# Mutations in a minibinder against an Anaerolineae histidine kinase domain protein

The starting design is a 91-residue minibinder that lays two helices along a largely helical target, a signal transduction histidine kinase dimerisation/phosphoacceptor domain-containing protein from Anaerolineae.

Target sequence, possibly a single domain: MTDENSEQRPLQESYIQKWLDMRQQHGDETALAVFLSDLRHELSAIINTNRVMGMLLENEEVATEILDGIETIDTSGELALEIMDAFRVYSQRLADETSGNGA

Starting design: DEEEEEEDDDHSEEIKLLRKMKNDFLSLVDKNIKGLKKYLAIKKKKIKEKEDDDDDDEDDEEEKEKEEKLIKELEKALKKFEKRMKRLKQL

Backbone model:
Amino acid sequence: MTDENSEQRPLQESYIQKWLDMRQQHGDETALAVFLSDLRHELSAIINTNRVMGMLLENEEVATEILDGIETIDTSGELALEIMDAFRVYSQRLADETSGNGA
Amino acid sequence: DEEEEEEDDDHSEEIKLLRKMKNDFLSLVDKNIKGLKKYLAIKKKKIKEKEDDDDDDEDDEEEKEKEEKLIKELEKALKKFEKRMKRLKQL
Repeated sequence: MTDENSEQRPLQESYIQKWLDMRQQHGDETALAVFLSDLRHELSAIINTNRVMGMLLENEEVATEILDGIETIDTSGELALEIMDAFRVYSQRLADETSGNGA
Repeated sequence: DEEEEEEDDDHSEEIKLLRKMKNDFLSLVDKNIKGLKKYLAIKKKKIKEKEDDDDDDEDDEEEKEKEEKLIKELEKALKKFEKRMKRLKQL
């Protein structure tokens, strides 16, 4: 009755069920878009936490590597968001081109 | 021999690239978290060394309280990092 596992299993099952529902109701391309949106959401949350960390360390004497790492995480995270957005747009464009053809 | 495999699936290579980017990003975050944990341990140690009684100075107590608040906020942020990294790994 009581859940013995970590919260990892319920979260993973929730994502899987969500994507399966989207695929069943709206098709593969919509399910892909939702997956990319979920991925972008969690990446953005880490980027935001990283920015909070940078603010907390603003007046601290931390090793240069830590500050460089915060900047790299921010830059790499934003690039990853841009790439995912470009992939989503590309995938939607291909889907629109094929669906514009009537049987 | 059976030749049922397709060399390219729909978006398969792009999804592999996205997962590689995700894993590379997670590696950067993990490395930085390890560094921050070491910093936090040093900072806690320094606060304990200040309690070895320098002088009876009220400014030292106020500074110690500010540093303890910062440590608490840093620990809170580190827990958020770890929670979000677990979530991102599931994707």

On binder helix 1, Phe25 sits among target Leu43, Ile46, Ile73, Ser76 and Gly77. On helix 2, binder Leu74, Leu78 and Phe81 gather around target Met53. Binder Lys43 and Arg84 form salt bridges with target Glu60 and Glu42, respectively. All structures and changes in binding described here are computed, not measured.

## Round 1: R84N and M85T

On helix 2, binder Arg84 pairs with target Glu42 and rests on Ala45 and Ile46; binder Met85 only grazes Ile46. If we introduce R84N and M85T, predicted binding holds steady, and the starting design remains the running best.

Asn84 keeps the packing and trades the salt bridge for a hydrogen bond to target Thr49, which may compensate. Thr85 stays peripheral.

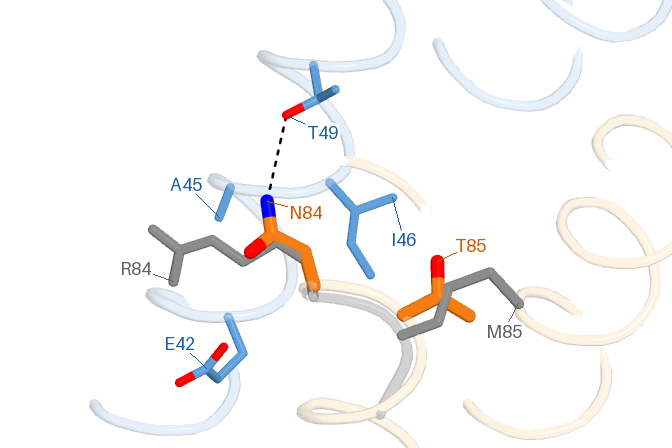
R84N and M85T near target Glu42, Ala45, Ile46 and Thr49, with old side chains gray, new ones orange and target residues blue. Only one of the repeated predictions is pictured each time, with dashes for its possible hydrogen bonds; some don't hold up in repeat predictions, and the text doesn't count them.

## Round 2: E14L and R84H

Binder Glu14, on helix 1, lies against target Phe87, while binder Arg84 pairs with target Glu42. With E14L and R84H, the design is predicted to bind much like the running best, and neither is kept.

Leu14 still meets Phe87, and His84 hydrogen-bonds to Glu42. Again the salt bridge appears replaceable.

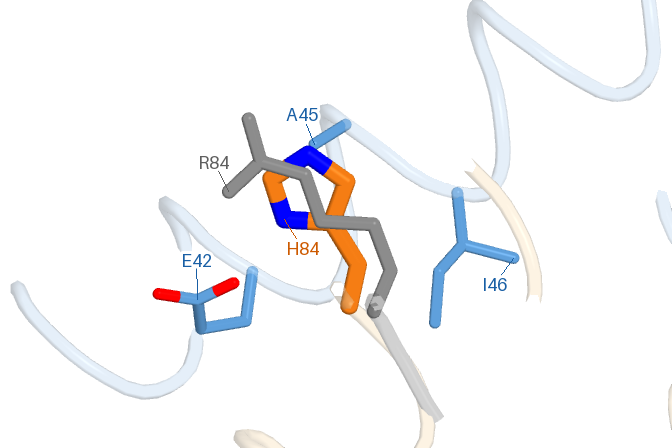
R84H beside target Glu42, Ala45 and Ile46.

## Round 3: N32W, Y39K, E73A and L74W

Binder Asn32 touches target Gly69 and Ile73, and binder Tyr39 hydrogen-bonds to target Glu60. Binder Glu73 and Leu74 share target Leu56. Assessed against the target, the variant shows a predicted loss in affinity and is dropped.

Trp32 broadens its packing and Lys39 pairs with target Glu65, but Ala73 and Trp74 withdraw from Leu56, and both original salt bridges disappear. Two bulky indoles may disturb the fit, although no mutation is isolated.

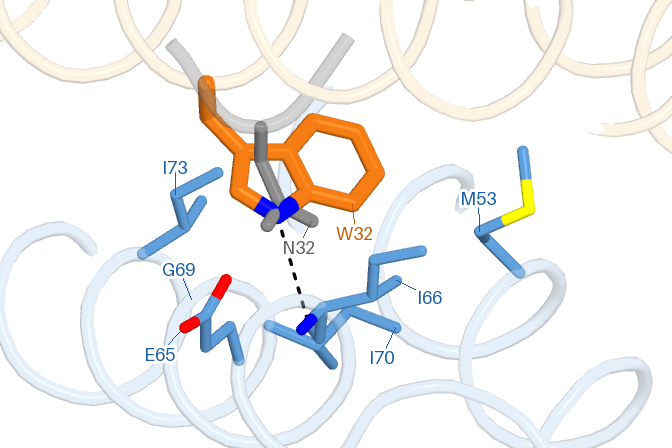
N32W among target Met53, Ile66, Gly69, Ile70 and Ile73.

## Round 4: M21I and L74I

Binder Met21, on helix 1, covers target Ala80 and Ile83; binder Leu74 contacts target Met53, Leu56 and Leu57. Judged against the running best, this variant's modelled hold is firmer, and both mutations are carried forward.

Ile21 keeps the same partners, Ile74 loses Leu57, and binder His11 gains target Asp28. The less flexible, β-branched isoleucines may suit these nonpolar patches, but the contacts do not clearly explain the gain.

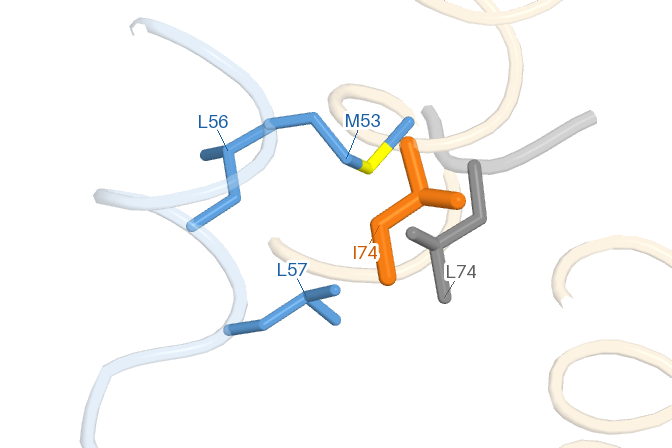
L74I beside target Met53, Leu56 and Leu57.

## Round 5: F25Y and A77T

Binder Phe25 fills the pocket between target Leu43 and Ile73, while binder Ala77 skims target Thr49, Met53 and Leu56. When introduced together, F25Y and A77T have no appreciable effect on predicted binding and are not retained.

Tyr25 preserves the ring's contacts and adds a hydrogen bond to the Ile73 backbone. Thr77 settles on Met53, while binder Ile21 loses target Ala80. The ring probably matters more than the hydroxyl.

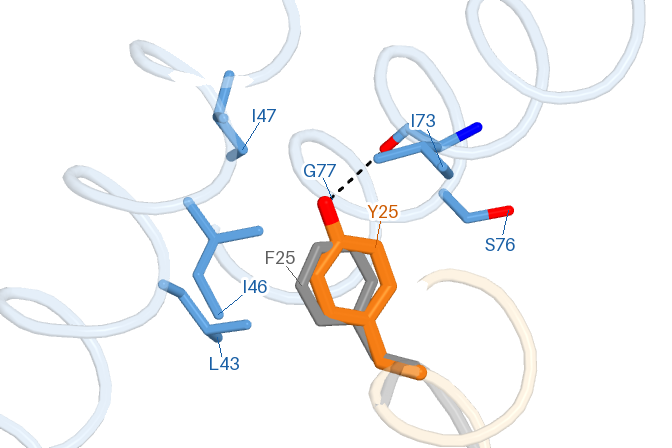
F25Y among target Leu43, Ile46, Ile73, Ser76 and Gly77.

## Round 6: F25G and Y39F

Binder Phe25 occupies its pocket, and binder Tyr39 contacts target Glu60 and Val62. Predicted affinity for F25G with Y39F is severely compromised, and the pair is discarded.

Phe39 gives up the Glu60 hydrogen bond and lies against target Leu57 and Val62. Gly25 makes no lasting contact. The emptied pocket is the likelier cause, perhaps compounded by glycine's tendency to destabilise helices.

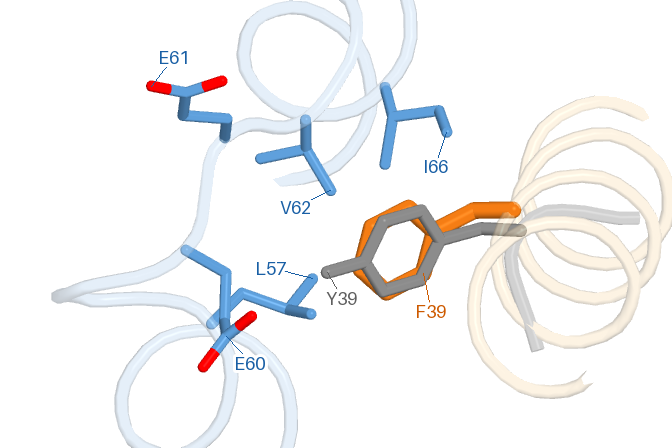
Y39F near target Leu57, Glu60 and Val62.

## Round 7: L18M and K86R

On helix 1, binder Leu18 nestles among target Phe35, Leu36, Leu39 and Phe87; binder Lys86 scarcely reaches target Gln8. If we make both mutations, computed binding stays level, so the running best stands.

Met18 retains Leu36 and Phe87 and exchanges its other partners for target Met84, apparently an even hydrophobic trade. Arg86 remains marginal.

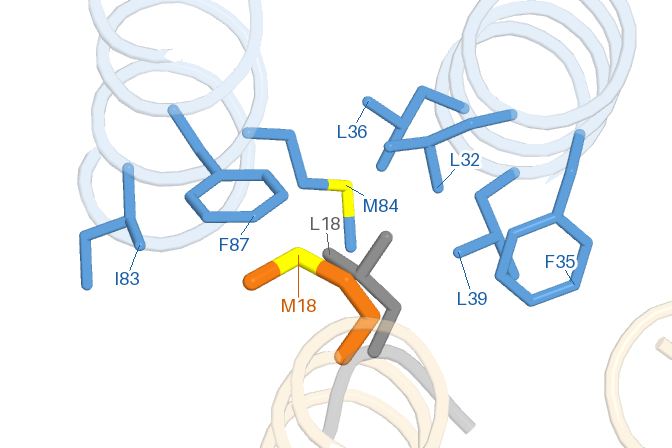
L18M among target Phe35, Leu36, Leu39, Met84 and Phe87.

## Round 8: V29I, R84K, R87Q and Q90I

Binder Val29 touches target Ile46 and Ile73, binder Arg84 and Arg87 meet target Glu42, and binder Gln90 rests on target Gln12 and Tyr15. With all four mutated, the design is expected to bind far more loosely and is set aside.

Ile29 and Lys84 keep their partners, salt bridge included, and Gln87 and Ile90 reach target Leu11. Binder His11 and Leu18 lose some packing, but the local contacts do not explain so large a decline.

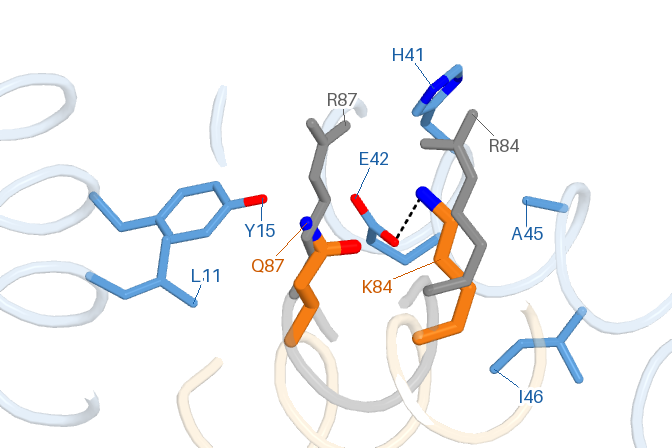
R84K and R87Q near target Leu11, Glu42, Ala45 and Ile46.

## Round 9: L18V, Y39R, M85R and R87H

Binder Leu18 sits in the cluster around target Phe35, and binder Tyr39 meets target Glu60 and Val62. Binder Met85 brushes target Ile46, and binder Arg87 leans on target Glu42. Evaluated against the target, the variant shows a large predicted loss in affinity and is rejected.

Val18 no longer reaches target Phe35 or Leu39, and Arg39 leaves its partners for target Ile66. Contacts at Arg85 and His87 are unchanged. Poorer hydrophobic packing along helix 1 may contribute.

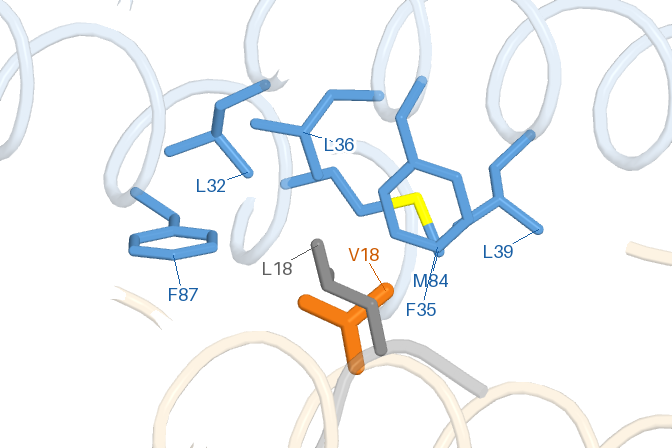
L18V near target Phe35, Leu36, Leu39, Met84 and Phe87.

## Round 10: K22N and F25A

Binder Lys22 lies against target Leu39, one helical turn from the pocket-filling binder Phe25. Compared with the running best, this variant's predicted hold is far looser, and neither mutation is kept.

Asn22 only grazes Leu39, and Ala25 hardly reaches target Leu43. Since alanine favors helices, lost packing is a more plausible explanation than backbone flexibility.

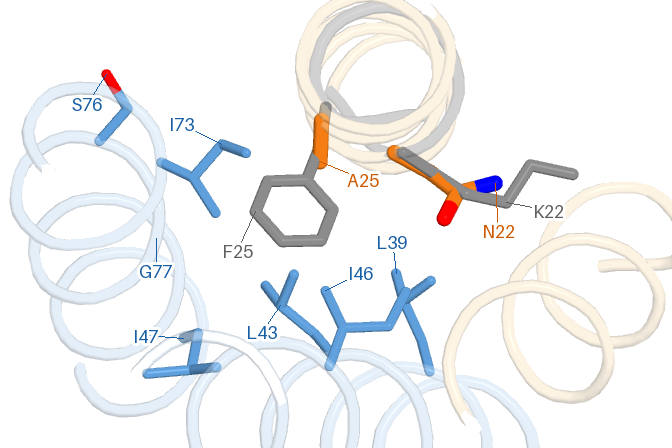
F25A and K22N near target Leu39, Leu43, Ile46 and Ile73.

## Round 11: F25V, Y39M, F81W and L88E

Binder Phe25 fills the pocket and binder Tyr39 bonds to target Glu60. Binder Phe81 spans target Ile46 to Met53, and binder Leu88 touches target Leu39, Glu42 and Ile46. When introduced into this binder, the mutations greatly impair modelled binding and are dropped.

The binder shifts on the target. Met39 and Trp81 still find partners, but Val25 reaches only target Leu43 and Ser76, and Glu88 lies near the like-charged Glu42. An underfilled pocket and repulsion could both contribute.

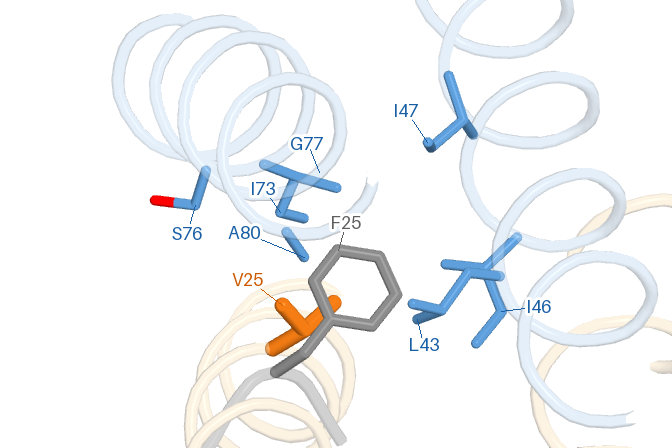
F25V near target Leu43, Ile46, Ile73 and Ser76.

## Round 12: E14Q, Y39F, Q90A and L91M

Binder Glu14 touches target Phe87, and binder Tyr39 contacts target Glu60 and Val62. At the binder's C-terminus, Gln90 meets target Gln12 and Tyr15, and Leu91 meets target Tyr15, Asp38, Leu39 and Glu42. Predicted affinity for this set is improved, and it becomes the running best.

Gln14 stays on Phe87, and Phe39 exchanges the Glu60 hydrogen bond for packing against target Leu57. Ala90 adds target Leu11, and Met91 extends to target Trp19. Broader nonpolar contact is a plausible reason, though no single mutation can be credited. Y39F's presence here also points to F25G as the liability in round 6.

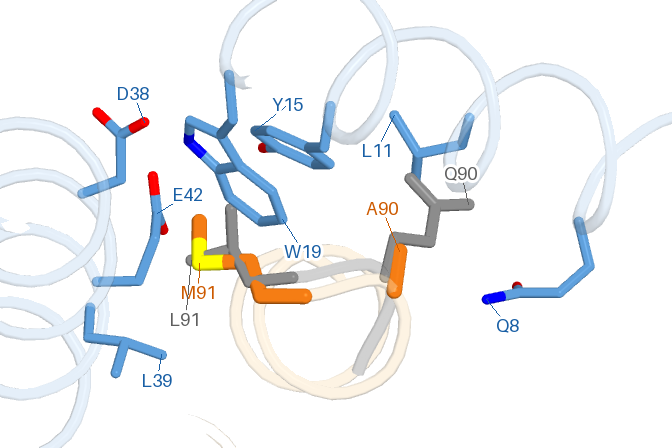
L91M and Q90A among target Leu11, Tyr15, Trp19, Asp38, Leu39 and Glu42.

## Round 13: L36I, K43R, R84E and K89R

Binder Leu36 contacts target Met53 and Ile66, binder Lys43 and Arg84 form their salt bridges, and binder Lys89 has no regular partner. If we introduce these mutations, we see steady predicted binding, and none is adopted.

Ile36 adds target Leu57, Arg43 keeps its bridge, and Arg89 brushes target Gln8. Glu84 loses target Glu42 but hydrogen-bonds to Thr49, suggesting that position 84 need not be positive.

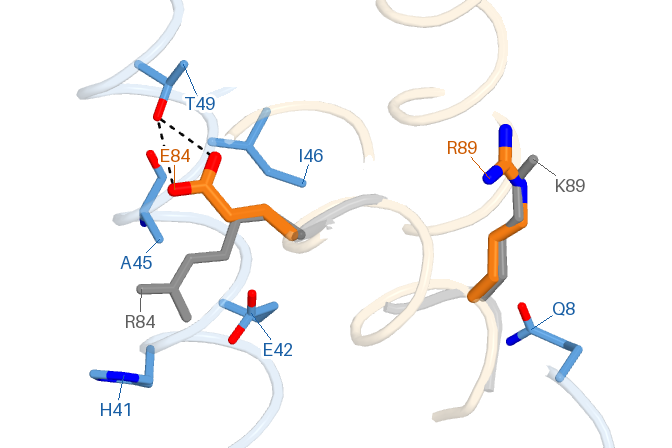
R84E and K89R near target Gln8, Glu42, Ala45, Ile46 and Thr49.

## Round 14: I21Y, K22R, N32D and L36E

Along helix 1, binder Ile21 touches target Ala80 and Ile83; Lys22, target Leu39; Asn32, target Gly69 and Ile73; and Leu36, target Met53 and Ile66. This variant is predicted to bind about as tightly as the running best, which stays.

Tyr21 and Arg22 disengage, Asp32 keeps its partners, and Glu36 retains only Met53. Binder Leu88 regains target Ile46, but the contacts leave this tolerance largely unexplained.

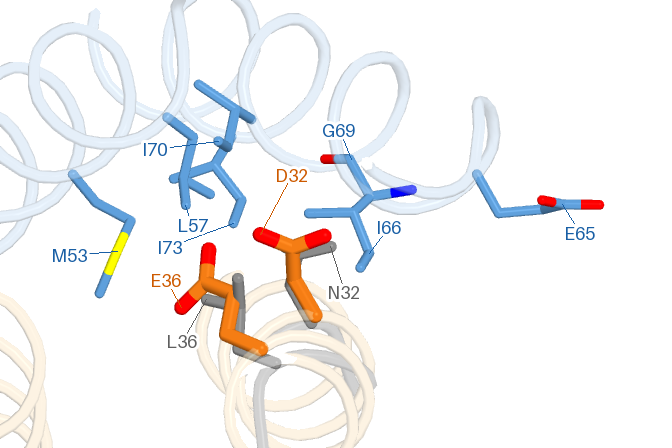
N32D and L36E near target Met53, Ile66, Gly69 and Ile73.

## Round 15: L26M and R87I

Binder Leu26 skims target Ile46, and binder Arg87 now forms a salt bridge with target Glu42. Assessed against the target, the variant shows essentially no change in computed affinity and is not kept.

Met26 makes no persistent contact. Ile87 rests on target Tyr15 and Glu42, so packing may offset the lost charge pair.

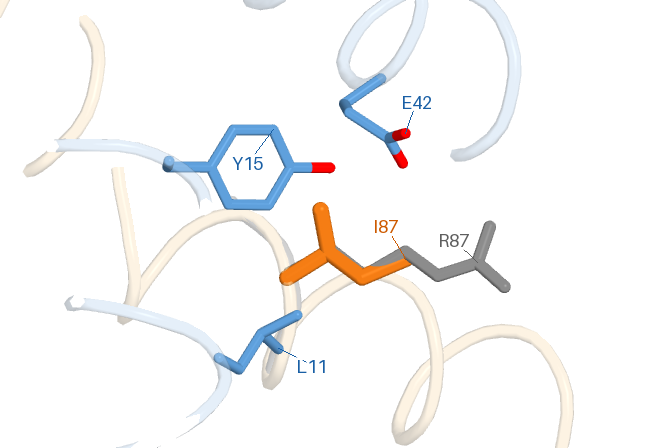
R87I beside target Leu11, Tyr15 and Glu42.

## Round 16: N32L, L36Q, L70I and K83Q

Binder Asn32 lies over target Gly69 and Ile73, binder Leu36 over target Met53 and Ile66, and binder Leu70 over target Leu56 and Glu60. Binder Lys83 has no stable target contact. Judged against the running best, the variant's predicted hold is looser, and it is discarded.

Leu32 adds target Ile66 and Ile70, but Gln36 loses Ile66, binder Ile70 nearly disengages, and Gln83 stays clear. Since Glu36 was tolerated in round 14, the changes at binder positions 32 and 70 are plausible contributors.

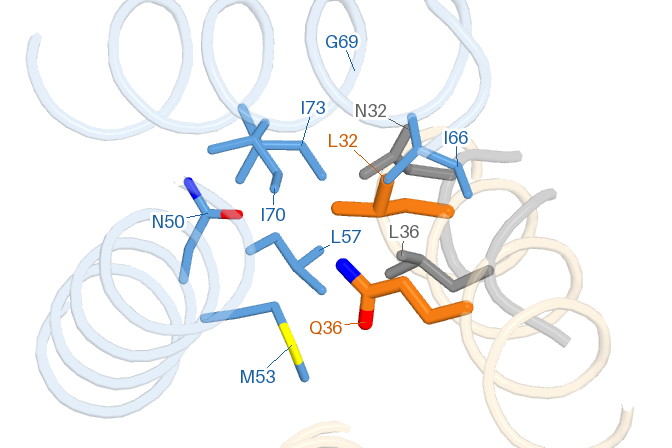
N32L and L36Q near target Met53, Ile66, Gly69, Ile70 and Ile73.

## Round 17: L36V, F81S, R84Y and L88V

Binder Leu36 and Phe81 share target Met53, while binder Arg84 and Leu88 share target Glu42. When introduced together, these mutations leave predicted binding about the same and are not carried forward.

Val36 keeps only Met53, and Ser81 merely brushes target Thr49. Tyr84 lies on target Ala45 and Ile46, and Val88 adds target Leu43. Despite its broad contacts, Phe81 seems dispensable here, although its neighbours may compensate.

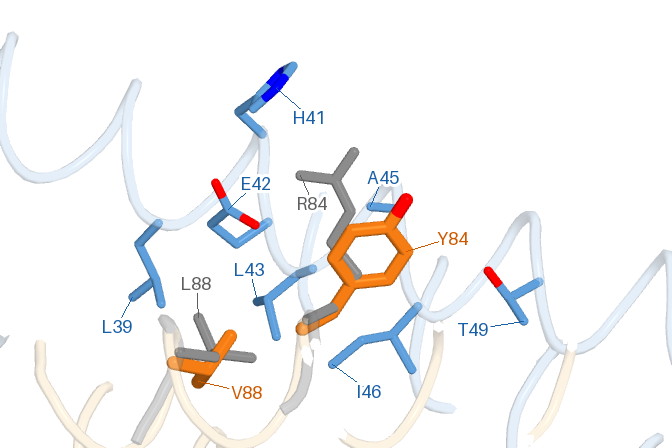
R84Y and L88V near target Leu39, Glu42, Leu43, Ala45 and Ile46.

## Round 18: F25P, K80G, F81S and K83M

Binder Phe25 and Phe81 both contact target Ile46, binder Lys80 grazes target Thr49, and binder Lys83 lies clear. Predicted affinity for this combination is heavily compromised, and the running best stands.

Pro25 retains only target Leu43, Ser81 makes glancing contacts, and Gly80 and Met83 make no lasting ones. Because F81S was tolerated in round 17, losing the ring at position 25 is the likelier cause; proline and glycine may also weaken the helices.

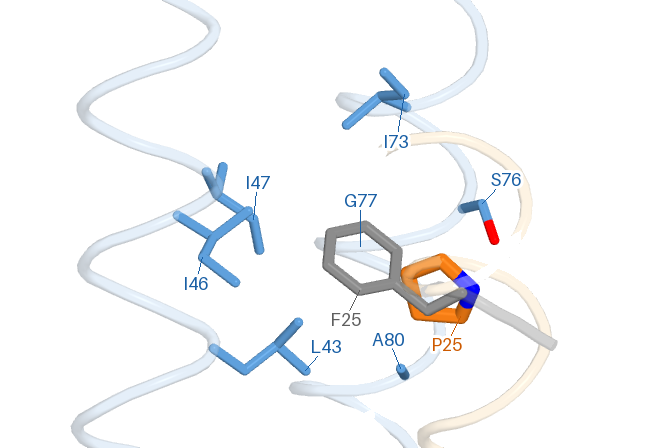
F25P near target Leu43, Ile46, Ile73, Ser76 and Gly77.

## The final design: E14Q, M21I, Y39F, L74I, Q90A and L91M

The overall best design combines the mutations of rounds 4 and 12. It is predicted to bind far better than the start, with a confidently modelled interface.

Final sequence: DEEEEEEDDDHSEQIKLLRKIKNDFLSLVDKNIKGLKKFLAIKKKKIKEKEDDDDDDEDDEEEKEKEEKLIKEIEKALKKFEKRMKRLKAM

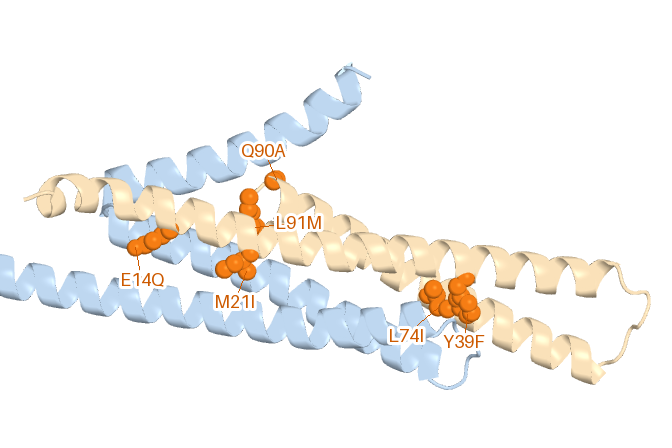
The final complex, with the target pale blue, the binder pale orange and side chains that differ from the start as orange spheres.

## What this target wants from a binder

The predictions favor an aromatic ring, phenylalanine or tyrosine, at binder position 25, facing target Leu43, Ile46 and Ile73. Every variant with glycine, alanine, valine or proline there fares far worse, although each carries other mutations.

They also favor nonpolar packing along the binder: leucine or methionine at 18, isoleucine at 21 and 74, phenylalanine at 39 against target Leu57 and Val62, and Ala90 with Met91 near target Tyr15. The gains arise in groups, so individual contributions remain uncertain. Salt bridges from binder positions 84 and 87 each appear replaceable.

Beyond keeping the aromatic pocket filled, the predictions tentatively favor avoiding a positive charge at binder position 39, an acid at 88 beside target Glu42, and large hydrophobic side chains at 32, all seen only in combinations with weaker modelled binding.